# Designing an antibody Fv against a DUF427 domain-containing protein from Methylobacteriaceae

Target sequence: MAADGRTLKVVHRASGTVLAEGPTGWGMTRFDGGIYIRRRHLVGGTFSVGIVPGLCVYKGFYLSLDYTPPDGPVERALGWIYVVPNPLLPFIWYRVAVPKDHPALDCIA

Starting Fv, with each chain numbered sequentially: VH: EVQLQQSGPELVKPGASVKMSCKASGYTFTVITMHWVKQKPGQGLEWIGYIIPRSGDTKYNEKFKGKATLTSDKSSSTAYMELSSLTSEDSAVYYCARGRPFAYWGQGTLVTVSA VL: DIVMTQSPATLSVTPGDRVSLSCRASQSVGTTFHWYRQKSHESPRLLIKYANTLESGIPSRFSGSGSGSDFTLSINSVEPEDVGVYYCQNGFSTPITFGSGTKLEIK

Predicted structure:
Amino acid sequence: MAADGRTLKVVHRASGTVLAEGPTGWGMTRFDGGIYIRRRHLVGGTFSVGIVPGLCVYKGFYLSLDYTPPDGPVERALGWIYVVPNPLLPFIWYRVAVPKDHPALDCIA
Amino acid sequence: EVQLQQSGPELVKPGASVKMSCKASGYTFTVITMHWVKQKPGQGLEWIGYIIPRSGDTKYNEKFKGKATLTSDKSSSTAYMELSSLTSEDSAVYYCARGRPFAYWGQGTLVTVSA
Amino acid sequence: DIVMTQSPATLSVTPGDRVSLSCRASQSVGTTFHWYRQKSHESPRLLIKYANTLESGIPSRFSGSGSGSDFTLSINSVEPEDVGVYYCQNGFSTPITFGSGTKLEIK
């Protein structure tokens, strides 16, 4: 969670698209198996809100997100967004999140 | 129209270095990775690595770590590859290719290492 | 590293023949798998992306099939301009790897 001065980059493997890029810390927060990304650090492609909700008793209530690269296959349920988040975890609030370890992604620090 | 224009052929001596370029046009250079591929005469294709032009970060095939150095210049939309400590094994055509799948390739840069 | 094994190494055919080129991955690549053709003195050209999707501008006589680890490129009626070397590609994981190629030639 603390800033370490490094830039975190997330690349969509199948398309080579830079999905997100930003400073590790507040902007790009690694937490509990996810990377929580401020909107300003999203680069290529788009996320669509899925209808399927989920609940983490610690982090709150979330919706799944599908990722559509500019040129390549849709990655269904690649990410999530906490829409009723734990108020004590401000770095997850309404942020696009992706898994730190996923076959469709290259995460580079 | 997406185009990748590579620099011209190089004839170099063993032990020297060479730096080649790949100028991109027709798309937003910073949104997608740029890859480099080696092909020795009459042989198959080997992936060298990619660069993320926005950050300058790279990922290399382990086989080419220490041999190839990838850089880019966002202001000119140009990716570069430098090959160091050249030997006859480095004689090949080198391609740049945008993102993946590789729908767009440069025309190739021929490097010939000769005493 | 995912090893891509192509067969046959060389395929000699007569125009009009139906041909199939095979590629096997040492590990599953799902459908993130691509085919290229390289003509003499040219850059490779993408033919089939994501195992079975024809790239824009590629004639409909080309088709791809397979998923996981076994893939096939088919040409239902070979034409003289189809000569060249065909490469399969792991697009799933780094390092990105290619097969050794299948050379298609006219008898």

All structures and binding outcomes described here come from computation, and none has been measured.

## Heavy D57E

Heavy D57E, in CDR-H2, underperforms the starting design in silico. Glutamate keeps the negative charge and extends it by a methylene group. Neither design can be placed reliably on the target, so there are no contacts to explain the difference. D57 stays.

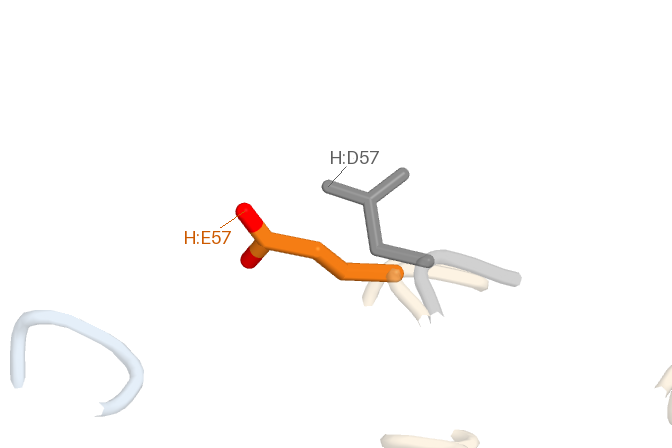
Heavy D57E with the old binder laid onto the new pose, the old side chain in gray and the new in orange; target residues, blue in these close-ups, are too distant to be drawn. Here and below, any dashes link polar atoms that lie close in one sampled model; the discussion ignores those that don't recur across predictions.

## Heavy S55I

Heavy S55I is a poorer predicted binder than the starting design. It replaces a small hydroxyl side chain in CDR-H2 with a branched hydrocarbon. The binding mode remains uncertain with either residue, which leaves the cause open, and the edit is dropped.

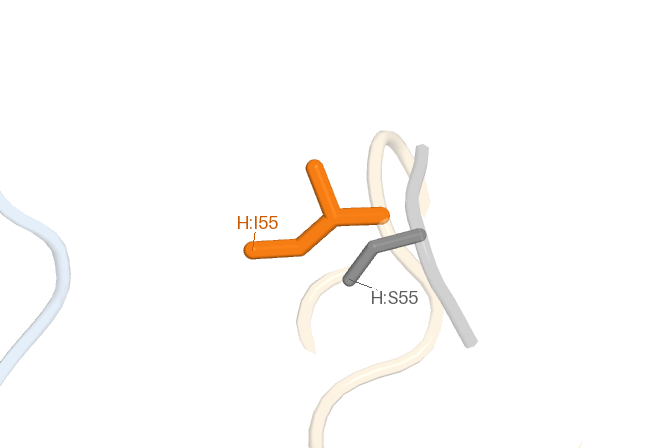
Heavy S55I with the old binder laid onto the new pose and no target residue near enough to show.

## Light T32M

Light T32M is predicted to improve binding over the starting design. The Fv now adopts a credible pose, with M32 in CDR-L1 resting against target loop residues R13 and A14.

Methionine is longer and more flexible than threonine, and its nonpolar surface suits both an alanine methyl group and the hydrocarbon stem of an arginine. That fit plausibly helps anchor the light chain, although there is no dependable earlier pose to compare it with. This variant becomes the best design so far.

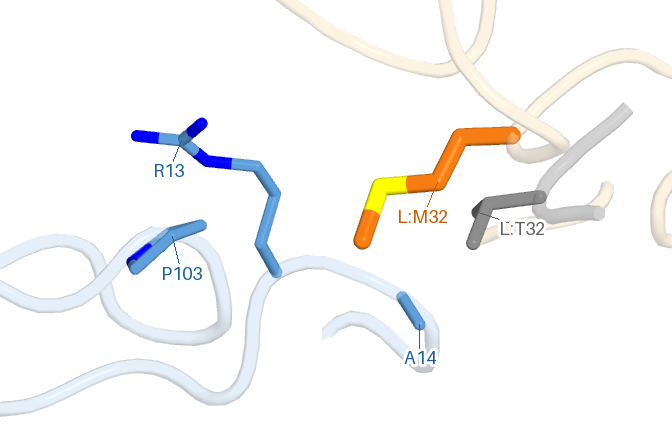
Light T32M with target R13, A14 and P103.

## Heavy I52G

Heavy I52G is a much poorer predicted binder than the best design so far. I52, in CDR-H2, lies against K9 on a target strand, and with glycine in its place the pose becomes unreliable.

Lysine has a long nonpolar stem beneath its charge, which isoleucine can cover and glycine cannot. Losing that cover, perhaps along with some local backbone rigidity, is the likely cost. I52 is retained.

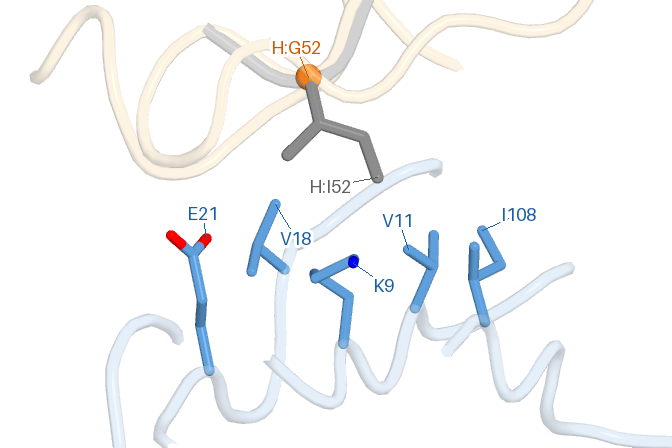
Heavy I52G laid onto the earlier design's pose, with target K9, V11, V18, E21 and I108.

## Heavy I52L

Heavy I52L outperforms the best design so far in silico. Leucine keeps the contact with target K9 and also reaches target V18. Nearby, heavy R54 gains a hydrogen bond to the backbone of target E21, and heavy S55 gains one to that glutamate as well. Across the interface, light F92 settles against target R13.

Leucine is the same size as isoleucine but branches one carbon farther from the backbone. Taken with the glycine result, this suggests that the position needs nonpolar bulk and that leucine's shape lets the Fv seat better. The edit is carried forward alongside light T32M.

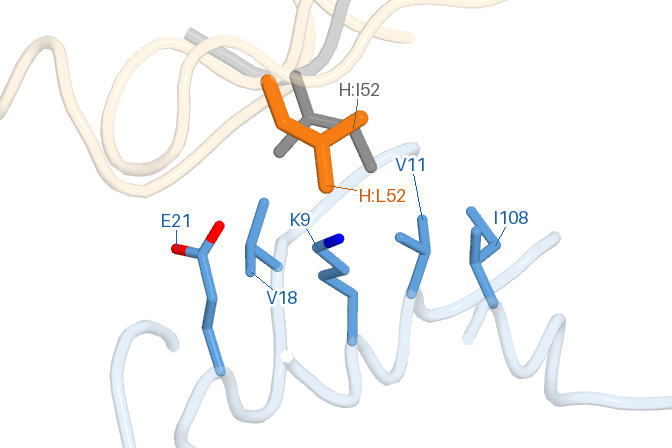
Heavy I52L with target K9, V11, V18, E21 and I108.

## Heavy S55T

Heavy S55T is predicted to impair binding severely relative to the best design so far. S55 hydrogen-bonds to target E21 through both its backbone and its side chain, whereas the threonine variant has no trustworthy pose.

Threonine still has a hydroxyl, so that group alone is evidently not enough. Its extra methyl may crowd the loop or turn the hydroxyl away from the glutamate. The edit is discarded.

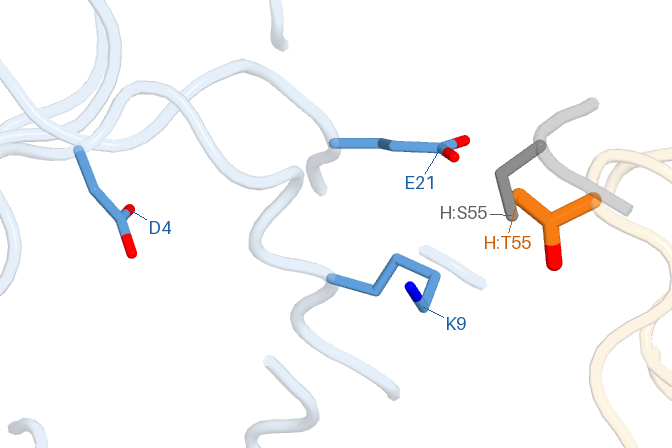
Heavy S55T with target D4, K9 and E21.

## Heavy S55N

Heavy S55N also underperforms the best design so far by a wide margin in silico. The defined pose is lost, and with it any evidence of the hydrogen bonds to target E21.

Asparagine can donate hydrogen bonds, but its amide is larger than a hydroxyl and sits farther out. The site appears to be selective for size and geometry as well as polarity, and serine stays.

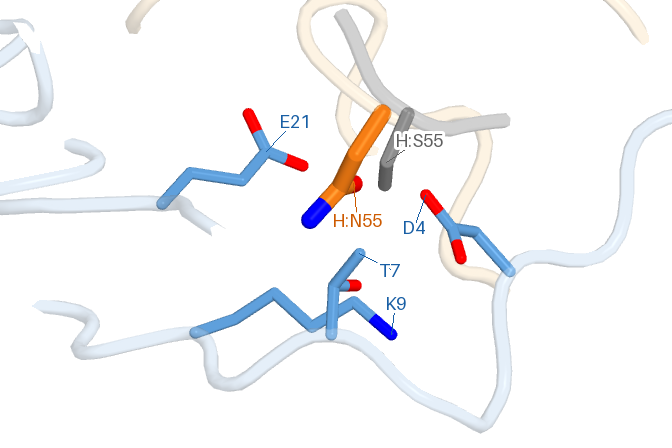
Heavy S55N laid onto the earlier design's pose, with target D4, T7, K9 and E21.

## Heavy V31T

Heavy V31T leaves predicted binding about level with the best design so far. Like valine, threonine at this CDR-H1 position makes a backbone-to-backbone hydrogen bond with target V18 and lies against target V43 and G44. Light F92 loses its packing and its backbone hydrogen bond with target R13, at no clear net cost.

Valine and threonine have nearly the same shape, and the bond to V18 uses only main-chain atoms, which probably explains the tolerance. With no gain from the edit, V31 remains.

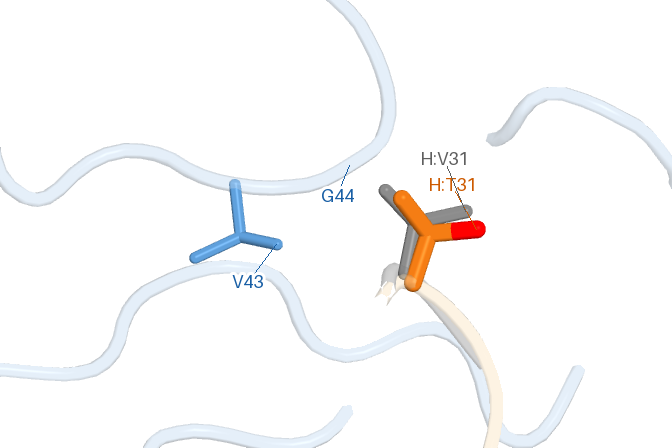
Heavy V31T with target V43 and G44.

## Light Y50H

Light Y50H performs about as well in silico as the best design so far. Y50, in CDR-L2, hydrogen-bonds to the backbone of target A14 and presses against A14 and P73. Histidine preserves the A14 interactions but loses P73, and heavy R100 gives up its backbone hydrogen bond with target S15.

Both side chains are rings that can donate a hydrogen bond, which may be the main requirement beside A14. The edit is not adopted.

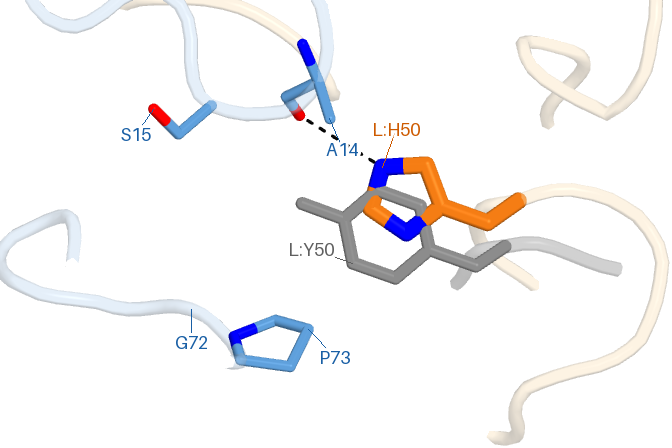
Light Y50H with target A14, S15, G72 and P73.

## Heavy G99R

Heavy G99R is a far poorer predicted binder than the best design so far. G99, in CDR-H3, only grazes target S15, yet the arginine variant cannot be placed with confidence.

A glycine with little contact can still matter, because it leaves room for the target and permits backbone angles that other residues resist. Arginine could spoil either property, and this variant does not distinguish between them. Glycine is kept.

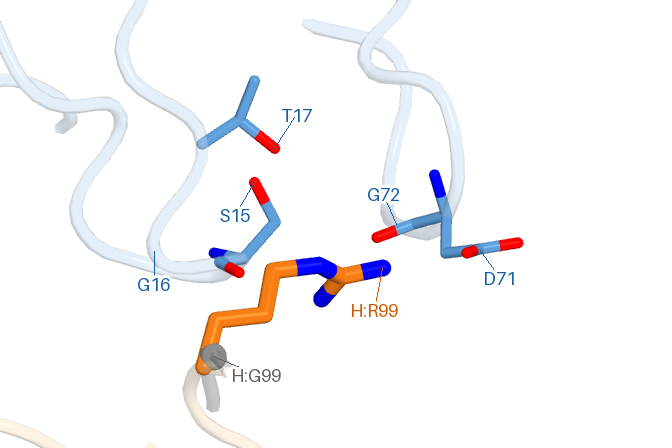
Heavy G99R laid onto the earlier design's pose, with target S15, G16, T17, D71 and G72.

## Heavy V31I

Heavy V31I makes no appreciable difference to predicted binding against the best design so far. Isoleucine retains the main-chain hydrogen bond with target V18 and the packing against target V43 and G44.

The added carbon finds no new partner. Valine, threonine and isoleucine all branch at the beta carbon, and that shared shape may be enough here. V31 stays in place.

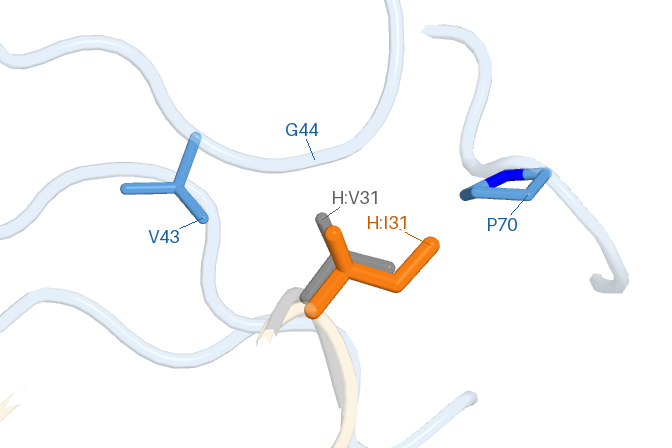
Heavy V31I with target V43, G44 and P70.

## Heavy S55P

With heavy S55P, predicted binding is greatly impaired compared with the best design so far, and no reliable pose remains. Proline lacks both the hydroxyl and the backbone NH that serine can offer target E21, and its ring constrains the loop.

Isoleucine, threonine, asparagine and proline are all larger than serine, so a need for a small residue would fit every result at this position. The edit is set aside.

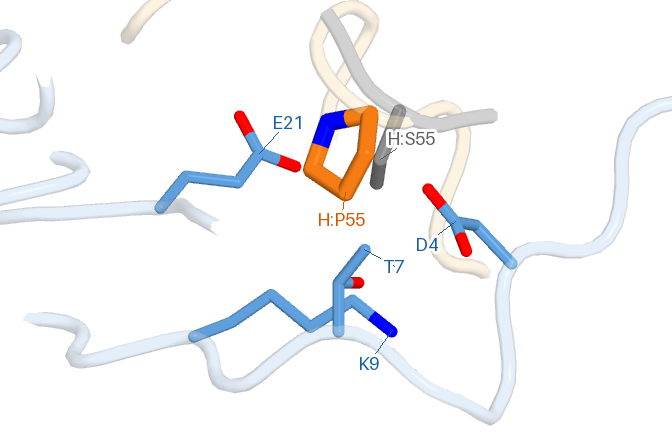
Heavy S55P laid onto the earlier design's pose, with target D4, T7, K9 and E21.

## Heavy Y50N

Heavy Y50N heavily underperforms the best design so far in silico. This tyrosine, in CDR-H2, has only glancing contact with target D106 and I108, but the binding mode becomes uncertain without it.

Such slight contacts do not explain so large a loss. The ring may support the neighboring antibody loops in a way that the smaller asparagine cannot. Heavy Y50 is retained.

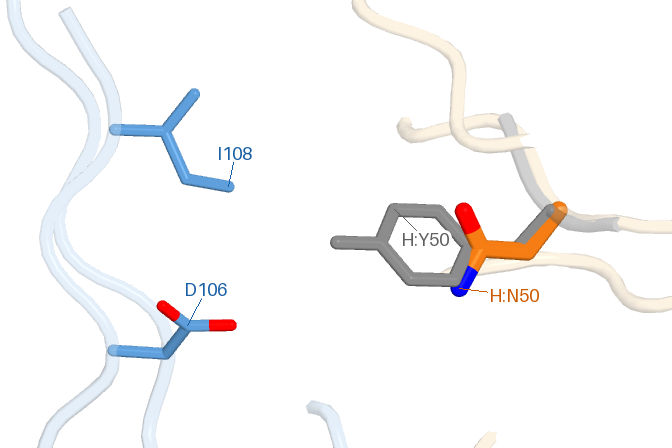
Heavy Y50N laid onto the earlier design's pose, with target D106 and I108.

## Heavy T30V

Heavy T30V is neither a better nor a poorer predicted binder than the best design so far. Both residues sit at the fringe of the interface in CDR-H1, just brushing target V18 and V43.

Exchanging a hydroxyl for a methyl probably matters little when the side chain is so weakly engaged. The design keeps T30.

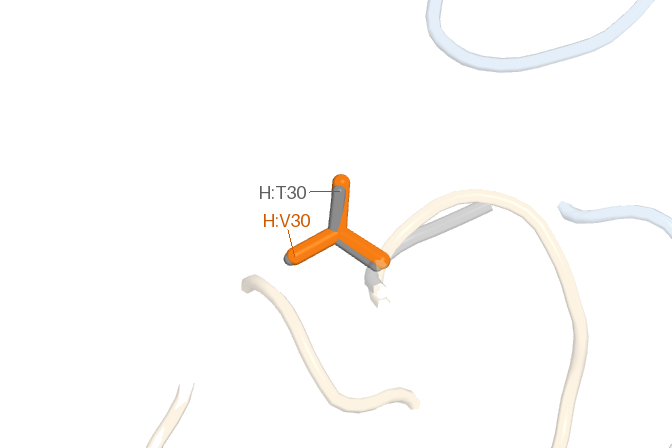
Heavy T30V, with no target residue close enough to be drawn.

## Heavy R98F

Heavy R98F is predicted to impair binding sharply relative to the best design so far. R98, at the base of CDR-H3, forms a salt bridge with target D71, while the phenylalanine variant has no dependable pose.

A rigid, uncharged ring is a poor partner for aspartate, and it may also disturb the base of the loop. Charge and shape change together, so the loss cannot be assigned to the salt bridge alone. R98 stays.

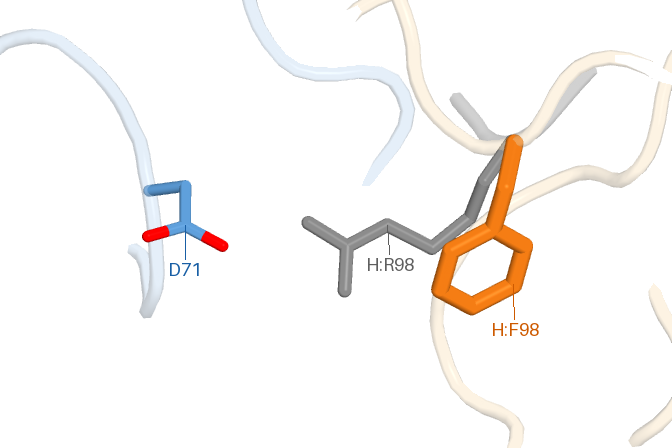
Heavy R98F laid onto the earlier design's pose, with target D71.

## Heavy T33E

Heavy T33E strongly outperforms the best design so far in silico. T33, in CDR-H1, hydrogen-bonds to the backbone of target G16 through both its main chain and its hydroxyl. Glutamate keeps the main-chain bond and lies against G16 in place of the hydroxyl bond.

CDR-H2 adjusts too. Heavy L52 trades target V18 for V11, and heavy S55 comes to rest against target K9. Heavy R54 loses its hydrogen bond to the target E21 backbone, and the backbone of S55 no longer bonds to E21.

E33 makes no salt bridge with the target, so direct charge pairing does not account for the gain. Its unbranched stem may fit better over glycine and let the adjacent loop reseat, though the contacts do not settle the cause. The edit joins light T32M and heavy I52L in the best design so far.

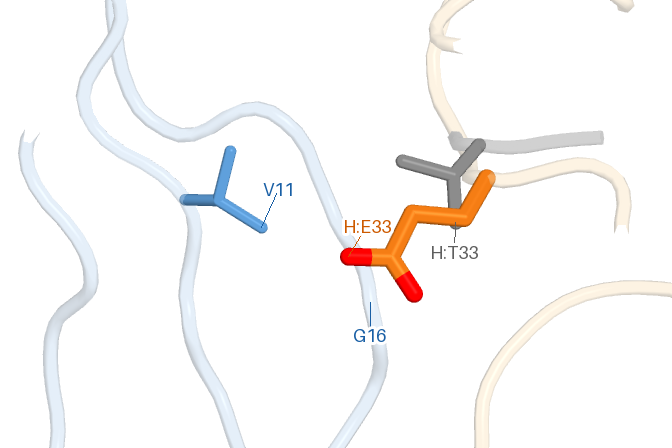
Heavy T33E with target V11 and G16.

## Heavy R98K

Heavy R98K roughly matches the best design so far in silico. Lysine makes only marginal contact with target D71, losing arginine's salt bridge, while heavy L52 regains contact with target V18.

The bridge therefore looks dispensable in this design, unless the regained packing offsets it. Considered with phenylalanine, the result suggests that a long, flexible, positive side chain matters more than the exact pairing. R98 is kept.

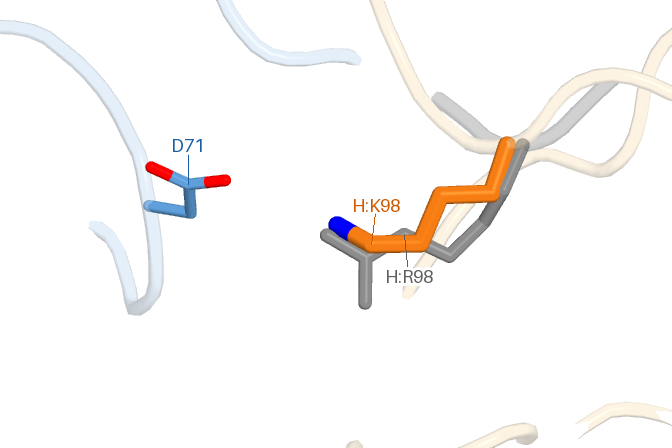
Heavy R98K with target D71.

## Heavy E33H

Heavy E33H yields a much poorer predicted binder than the best design so far. Glutamate's backbone bond and close fit with target G16 give way to an uncertain pose.

Both threonine and glutamate support a defined complex, so losing the negative charge is unlikely to be the whole explanation. Histidine's rigid ring may fit badly where the two backbones approach closely. E33 remains.

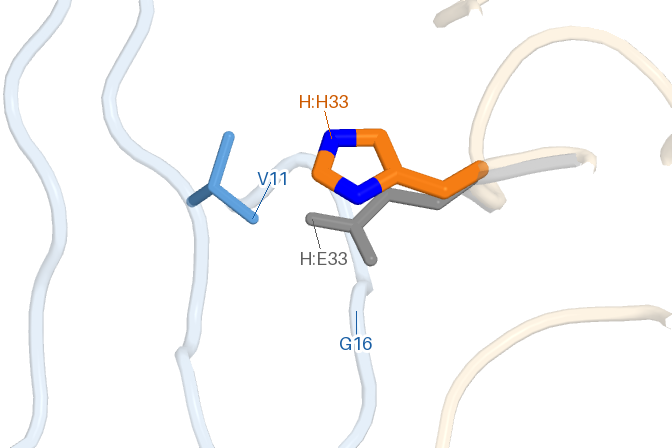
Heavy E33H laid onto the earlier design's pose, with target V11 and G16.

## The final design and what the target wants

The best design overall is light T32M + heavy I52L + heavy T33E. It is a far better predicted binder than the starting Fv, and its modelled interface is confidently defined.

Final sequence: VH: EVQLQQSGPELVKPGASVKMSCKASGYTFTVIEMHWVKQKPGQGLEWIGYILPRSGDTKYNEKFKGKATLTSDKSSSTAYMELSSLTSEDSAVYYCARGRPFAYWGQGTLVTVSA VL: DIVMTQSPATLSVTPGDRVSLSCRASQSVGTMFHWYRQKSHESPRLLIKYANTLESGIPSRFSGSGSGSDFTLSINSVEPEDVGVYYCQNGFSTPITFGSGTKLEIK

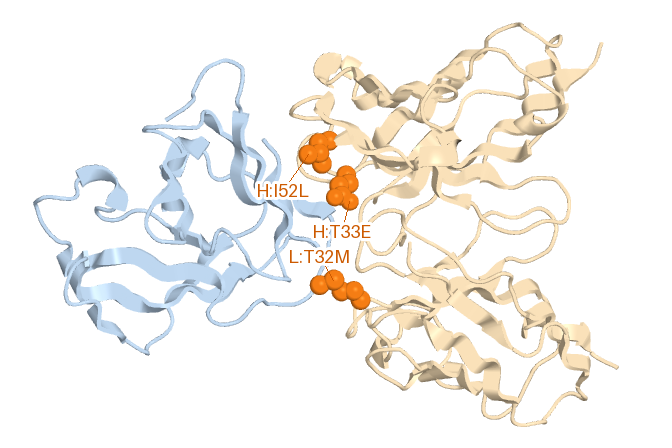
The whole final complex, with the target in pale blue, the binder in pale orange and side chains that differ from the start as orange spheres.

The predictions favor a binder that meets the target's G16–V18 strand backbone to backbone, through heavy positions 31 and 33. Glutamate is the best of the residues tried at 33, while valine, threonine and isoleucine all serve at 31, beside target V43.

At target R13 and A14, they favor a flexible nonpolar side chain at light 32 and a hydrogen-bonding ring at light 50. Light F92 also rests on R13. Heavy R100, which is never varied, engages target R13 and S15 and forms a salt bridge with D106.

In CDR-H2, the preference is for leucine at heavy 52 against target V11 and a small serine at 55 beside K9. Salt bridges flank the serine, from heavy R54 to target E21 and from heavy D57 to K9. Near target D71, heavy 98 can be arginine or lysine.

The predictions argue against stripping the side chain from heavy 52, enlarging heavy S55, or placing histidine at heavy 33 or phenylalanine at heavy 98. They also favor keeping heavy Y50 and G99, where the replacements tried are costly even though the original residues make little contact with the target.